Mutating a nanobody against a bacterial Rieske 2Fe-2S domain-containing protein

Target sequence: MAEESSRDDLPELTPGRRKFLKWLTGGFLSLWGVGFLWVITSFLEPPRSKSSIAERVIKVGPLESLPVGQAKLVRRGREPIWVVRPDEENLVALAGVCTHMHCVLDWDAKQRSLDCPCHEGAFDLNGNVLKGPPPQPLKRYRVETRLGEIHLHVS

Starting nanobody binder, numbered sequentially along the chain: QVQLQESGGGLVQAGGSLRLSCAASGRTDSIYSMGWFRQAPGKEREFVATVYWLDGVTVYADFVKGRFTLSRDNAKNMVYLQMNSLKPEDTAVYYCGALVPYPIKDGGEPADYWGQGTQVTVSS

Here is the predicted structure of the unmutated complex.
């Protein structure tokens, strides 16, 4: 009786060992695939994960720390924002860079304006261009008080 | 919501005068400032003058200071732009604008409100 080539080249590994190897390689490849996809999706998300609630709302400080007629420069990352208290009842928040050449604006309490030191542009408390070369008004931001604290909303 | 209605535009000879009026209606208790802007054909809208509601301070663009006078009537929620010594380059559509900022006591929505515009034409 011709017997099976009696195990020469036949993979008569125990059935459990073969299944284990296939399971192990399949599991390993799946883990690498899931991990790779997870890394890719995490990479696509990081720019947005920095936008926590704290970054959307900046605590500027107590209202008493900003006297009437004065202004405080607040930063969203590297972008300056002027918070101005023009009178007893109002707050204003305006982008702190000139729309002409992106110079940082200075608060002029006497004229109630944001003045550009680079090319003599100026903006009023509404962000409107008062004079000079700026082509567009300043962006306005929402600002409020909560329990005596000034909160600036940047998004 | 604030609604703004301009009136008083028209055709005038150079050197003449016009008085523009703007009436605000709706939630006018929220207005921080009202004023005038203008836009000539093919140009960007530009600031003319504004008045701050709380203290009555007026601000004018450099190119019109001395010829135009902004005044207000708080009881009627009206602003007026008296334009004297008009020049052909003053020809534009004049828009009334109002700003509603953030009151300290609550966080109401900020908004710019605009009227429909009134045509001013200055002939030479």
């Amino acid at each position: 009786m011709a017997e099976e080539s009696s195990r020469d080249d036949l993979p008569e590994l125990t059935p459990g060992r073969r299944k284990f190897l296939k399971w192990l390689t399949g599991g390993f490849l799946s883990l690498w695939g899931v991990g790779f996809l997870w890394v890719i999706t995490s990479f696509l998300e990081p720019p947005r994960s920095k936008s926590s609630i704290a970054e959307r709302v900046i605590k500027v400080g107590p209202l008493e720390s900003l006297p009437v007629g004065q202004a405080k420069l607040v930063r969203r990352g590297r972008e300056p924002i002027w918070v101005v208290r023009p009178d007893e009842e109002n707050l204003v928040a305006l982008a702190g860079v000139c729309t002409h050449m992106h110079c940082v604006l200075d608060w002029d309490a006497k004229q109630r304006s944001l003045d550009c030191p680079c090319h003599e542009g100026a903006f009023d408390l509404n962000g409107n261009v008062l004079k000079g070369p700026p082509p567009q008004p300043l962006k306005r931001y929402r600002v409020e008080t909560r329990l005596g604290e000034i909160h600036l909303h940047v998004s | 919501q604030v609604q703004l209605q301009e009136s008083g535009g028209g055709l005038v000879q150079a050197g003449g005068s016009l008085r523009l009026s703007c009436a605000a209606s709706g939630r006018t208790d929220s207005i921080y400032s009202m004023g005038w802007f203008r836009q000539a054909p093919g140009k960007e809208r530009e600031f003319v003058a504004t008045v701050y509601w709380l203290d009555g301070v007026t601000v004018y663009a450099d190119f019109v200071k001395g010829r135009f006078t902004l005044s207000r009537d708080n009881a009627k929620n009206m602003v007026y732009l008296q334009m004297n010594s008009l020049k052909p380059e003053d020809t534009a559509v004049y828009y009334c604008g109002a700003l509603v900022p953030y009151p300290i006591k609550d966080g109401g929505e900020p908004a710019d409100y605009w009227g429909q515009g009134t045509q001013v034409t200055v002939s030479s």

All structures and changes in binding described here are a computer model's predictions, not measurements.

1. What does L54V do in the binder's CDR2 loop? Result: The modelled interaction gets weaker, and the starting design remains the running best. L54 rests against target D87, which the shorter valine may struggle to reach, although the variant cannot be placed reliably on the target.

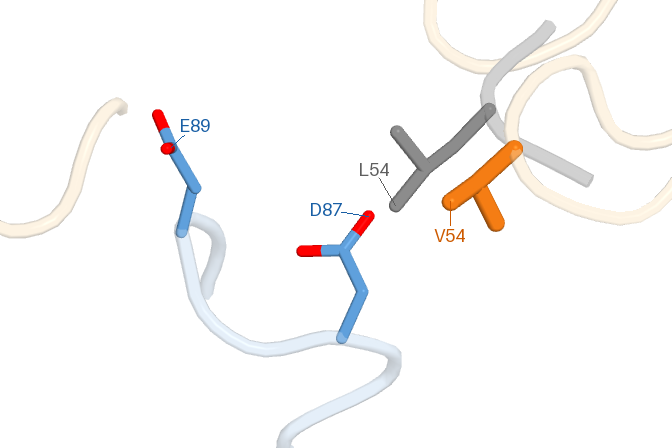
L54V near target D87 and E89, with the old side chain in gray, the new one in orange and target residues in blue. Throughout, dashed lines are the polar contacts of just the one model drawn; the text follows the consensus of the predictions, so the two can differ.

2. How does S33I in CDR1 fare? Result: Predicted affinity decreases sharply, so serine stays. S33 donates or accepts a hydrogen bond with target N126. No dependable pose emerges for the variant, but isoleucine lacks the hydroxyl and may crowd this polar spot.

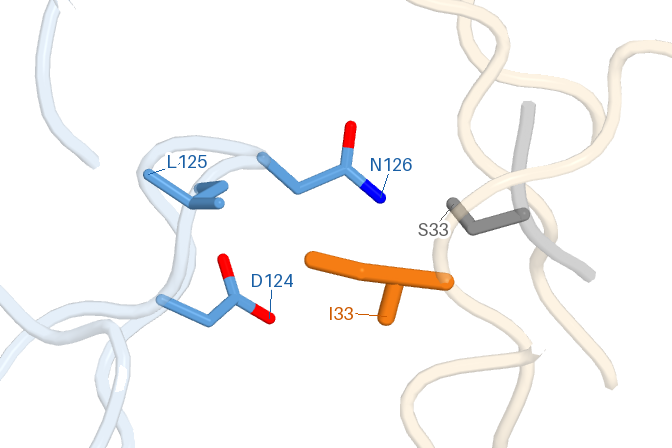
S33I with target D124, L125 and N126.

3. What follows from V59I in CDR2? Result: The modelled interface deteriorates badly, and the mutation is dropped. V59 lies against target L130. Isoleucine is similarly hydrophobic but one carbon larger, which suggests a tight fit, though the variant's placement is too uncertain to confirm this.

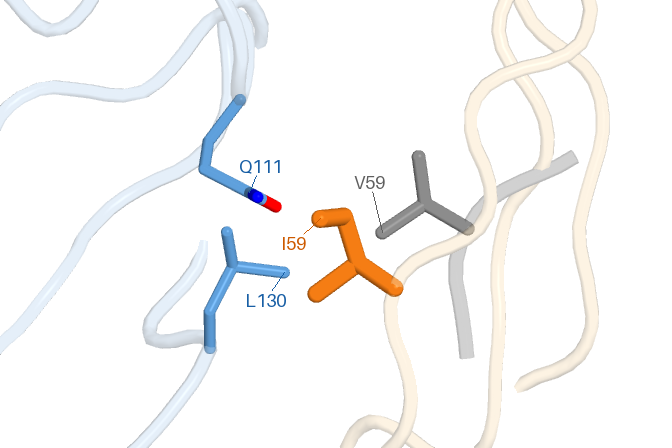
V59I beside target Q111 and L130.

4. What is the effect of I104M in CDR3? Result: It is expected to hurt greatly and is not kept. I104 nestles among target L63, E89, N90, L91 and T145, with backbone hydrogen bonds to E89 and T145. Flexible methionine may anchor this arrangement less well than branched isoleucine, but there is no trustworthy structure to check.

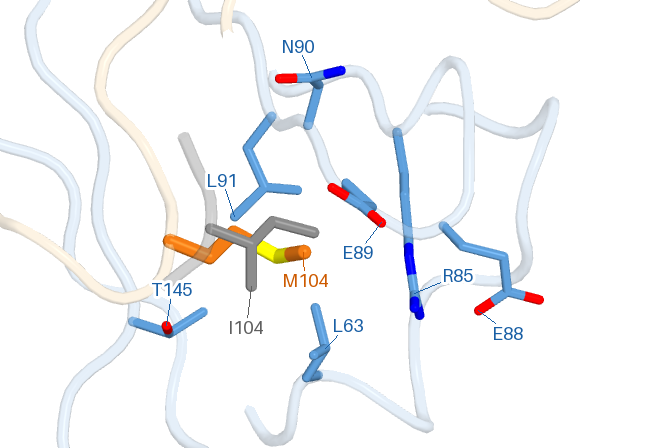
I104M among target L63, E89, N90, L91 and T145.

5. How does the binder respond to L54F? Result: The modelled interaction gets much stronger, making this the running best. Leucine meets only target D87, whereas phenylalanine also reaches P86 and R112, so the broad ring probably covers this surface better. Elsewhere, binder Y52 gains a hydrogen bond to target D124, while binder F47 loses contact with target L130.

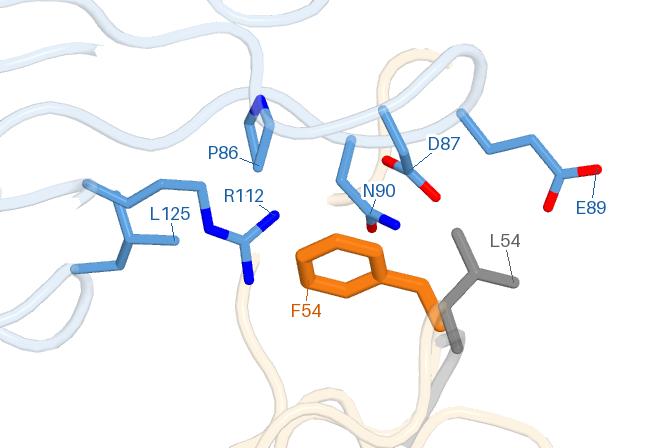
L54F with target P86, D87 and R112.

6. What happens with F54I at the same position? Result: Predicted affinity decreases steeply, and F54 is retained. The variant has no reliable pose, but isoleucine probably cannot span target P86, D87 and R112 as the ring does. Together with valine and leucine, it suggests that hydrophobicity alone is not enough here.

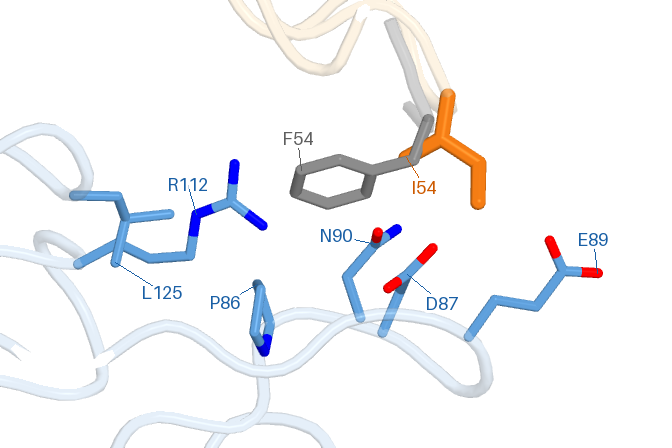
F54I laid onto the earlier design's pose, near target P86, D87 and R112.

7. What does P103S do in CDR3? Result: The modelled interface improves, and P103S joins L54F in the running best. Proline only grazes target E89, N90, V143 and E144. Serine makes no lasting contact, and binder Y102 loses its packing against target R142, so the contacts do not explain the gain. Removing proline may let the backbone settle differently.

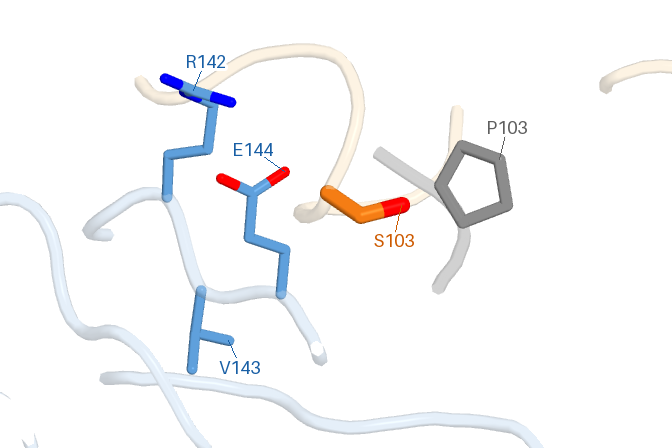
P103S near target R142, V143 and E144, with the old binder laid onto the new pose.

8. How does G108F, further along CDR3, fare? Result: Predicted affinity increases, and the mutation is carried forward. Glycine has no persistent partner, while phenylalanine lies against target K139, whose long hydrocarbon stem can support a ring. Binder Y102 also gains packing with target A93 and L94 and a backbone hydrogen bond with V143, so some benefit may come from the loop reseating.

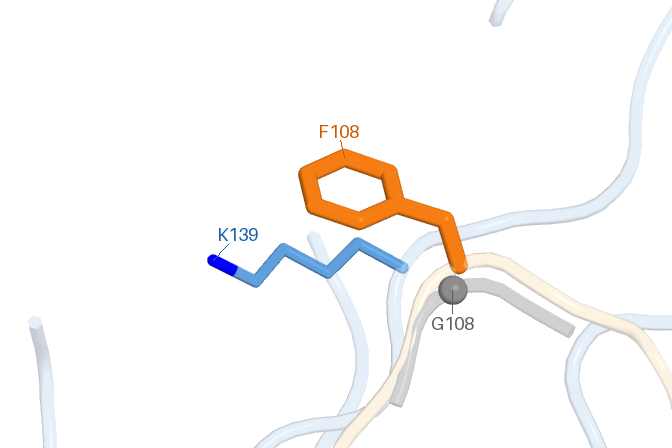
G108F beside target K139.

9. What comes of V59L in CDR2? Result: The modelled interaction gets far weaker, so valine stays. V59 sits against target L130, but leucine only brushes it despite being larger. With V59I, this suggests that the site suits valine's compact shape.

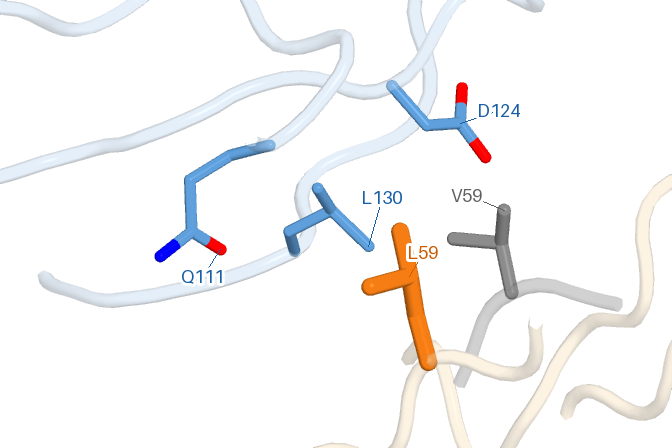
V59L with target Q111, D124 and L130.

10. How does V57D in CDR2 affect the design? Result: The modelled interface deteriorates severely, and the running best is unchanged. V57 lightly touches target R112. Aspartate could in principle pair with that arginine, but the variant finds no convincing pose. Another negative charge near binder D55 may be unfavorable.

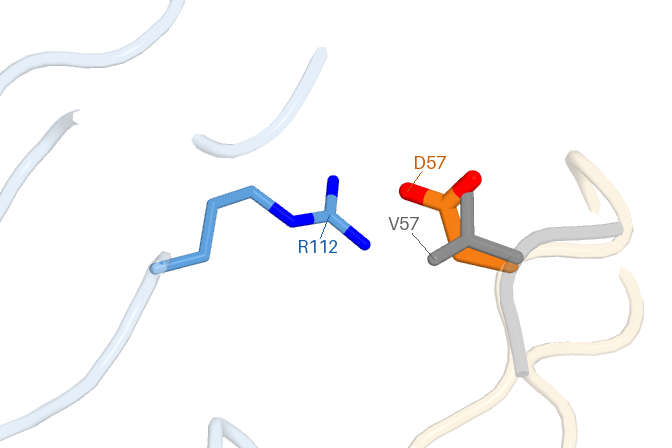
V57D laid onto the earlier design's pose, beside target R112.

11. What does I104Q do in CDR3? Result: Predicted affinity is essentially unchanged, and isoleucine is kept. Either side chain merely skims target R142. Position 104 has left the snug site it occupies in trial 4, which probably explains why a substitution is costly there and tolerated here.

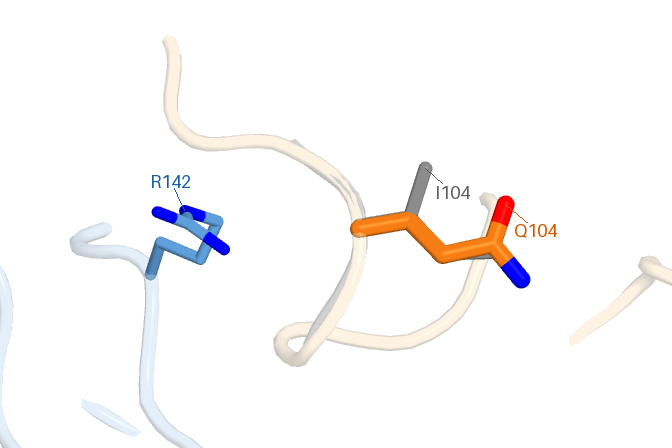
I104Q near target R142.

12. What is the effect of D55N in CDR2? Result: This mutation is expected to hurt a great deal and is discarded. D55 forms a salt bridge with target R112, while asparagine, similar in size but neutral, holds no stable contact. The charge therefore seems important. Binder Y52 also loses its packing with target R112, and binder S103 loses a backbone hydrogen bond to target R142.

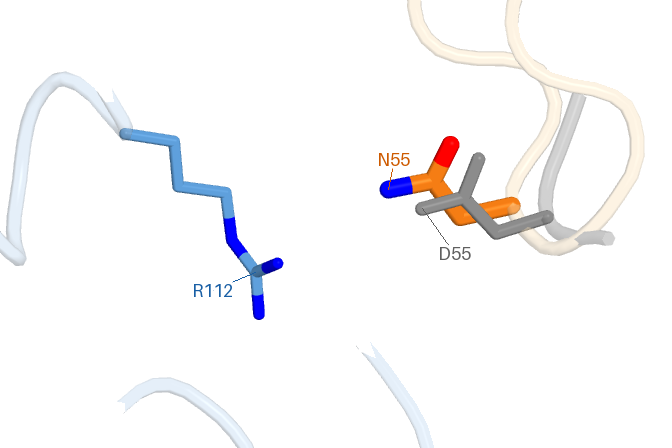
D55N beside target R112.

13. How does D106S in CDR3 turn out? Result: The modelled interaction holds about steady, and D106 remains. Aspartate and serine both rest against target Y141 and R142. Unlike D55, this aspartate makes no salt bridge, so its charge appears dispensable despite the nearby arginine.

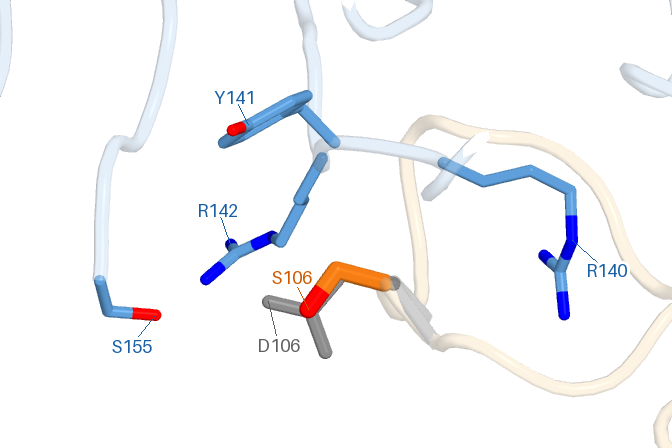
D106S with target R140, Y141, R142 and S155.

14. What follows from L99M in CDR3? Result: Predicted affinity decreases markedly, so leucine is retained. Both residues contact target N126 and R140, and the differences lie elsewhere. Binder Y102 loses its packing with target V92 and A93, and binder F54 replaces Y52 against target R112. Leucine's branched shape may help hold the surrounding interface in position.

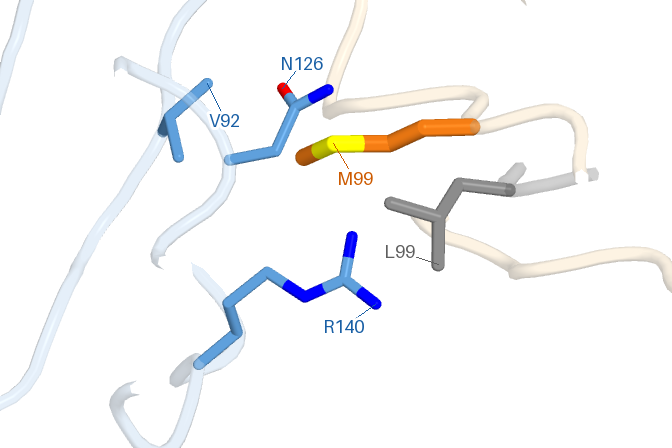
L99M among target V92, N126 and R140.

15. How does the binder respond to Y102F in CDR3? Result: The modelled interface is about as good as before, and tyrosine stays. Phenylalanine preserves the packing with target V92, A93, L94 and R140 and the backbone hydrogen bond with V143. The hydroxyl's bond to the backbone of target L125 disappears, while binder S103 gains contact with target E144. The ring seems to matter more than its hydroxyl.

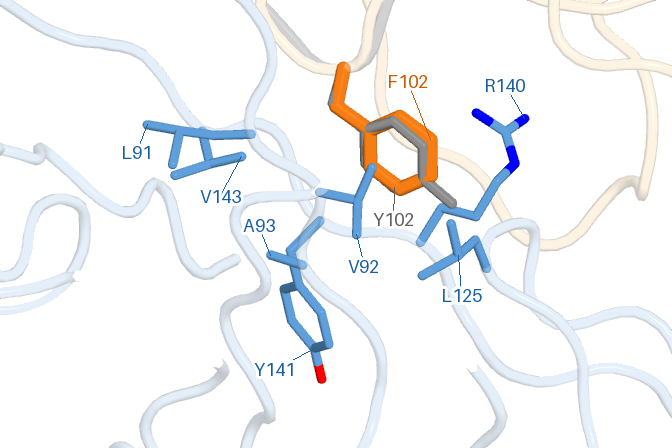
Y102F with target V92, A93, L125, R140 and V143.

16. What happens with D112K in the binder's CDR3? Result: The modelled interaction gets much weaker, and the mutation is rejected. Binder D112 forms a salt bridge with target R140. Lysine would bring like charges together, a plausible cause, although the variant's pose is unresolved.

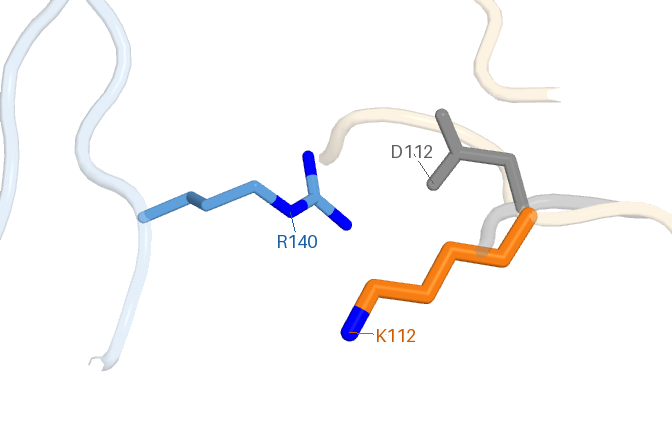
D112K laid onto the earlier design's pose, beside target R140.

17. What does Y32I do in CDR1? Result: The modelled interface deteriorates greatly, leaving the running best as it is. Y32 leans on target N90. The variant cannot be positioned with confidence, but isoleucine probably lacks the reach and flat face for that contact.

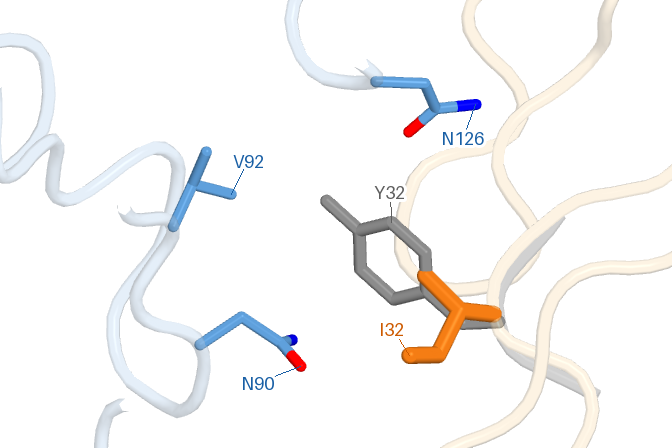
Y32I laid onto the earlier design's pose, near target N90, V92 and N126.

The best design overall is L54F+P103S+G108F, with a confidently modelled interface and a predicted affinity far above that of the start.

Final sequence: QVQLQESGGGLVQAGGSLRLSCAASGRTDSIYSMGWFRQAPGKEREFVATVYWFDGVTVYADFVKGRFTLSRDNAKNMVYLQMNSLKPEDTAVYYCGALVPYSIKDGFEPADYWGQGTQVTVSS

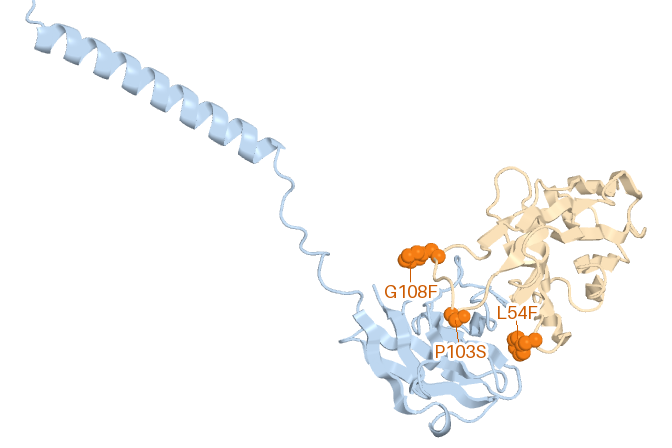
The whole final complex, with the target in pale blue, the binder in pale orange and the side chains of L54F+P103S+G108F as orange spheres.

Against this target, the predictions favor aromatic rings at several binder positions: F54 on target P86 and D87, F108 on target K139, Y32 on target N90, and tyrosine or phenylalanine at 102 on target V92, A93, L94 and R140. They also favor negative charges at binder 55 and 112, paired with target R112 and R140 respectively. Serine is preferred to proline at binder 103, whose backbone hydrogen-bonds to target R142 and V143 in the final model.

Other binder positions appear to need a close fit: small, polar S33 at target N126, compact V59 at target L130, and branched L99 at target N126 and R140. In the final loop arrangement, binder 104 tolerates glutamine and 106 tolerates serine, with no expected gain. The predictions argue against enlarging binder 33 or 59, replacing the rings at 32 or 54 with aliphatic side chains, placing methionine at 99 or aspartate at 57, and neutralizing or reversing a salt-bridging charge.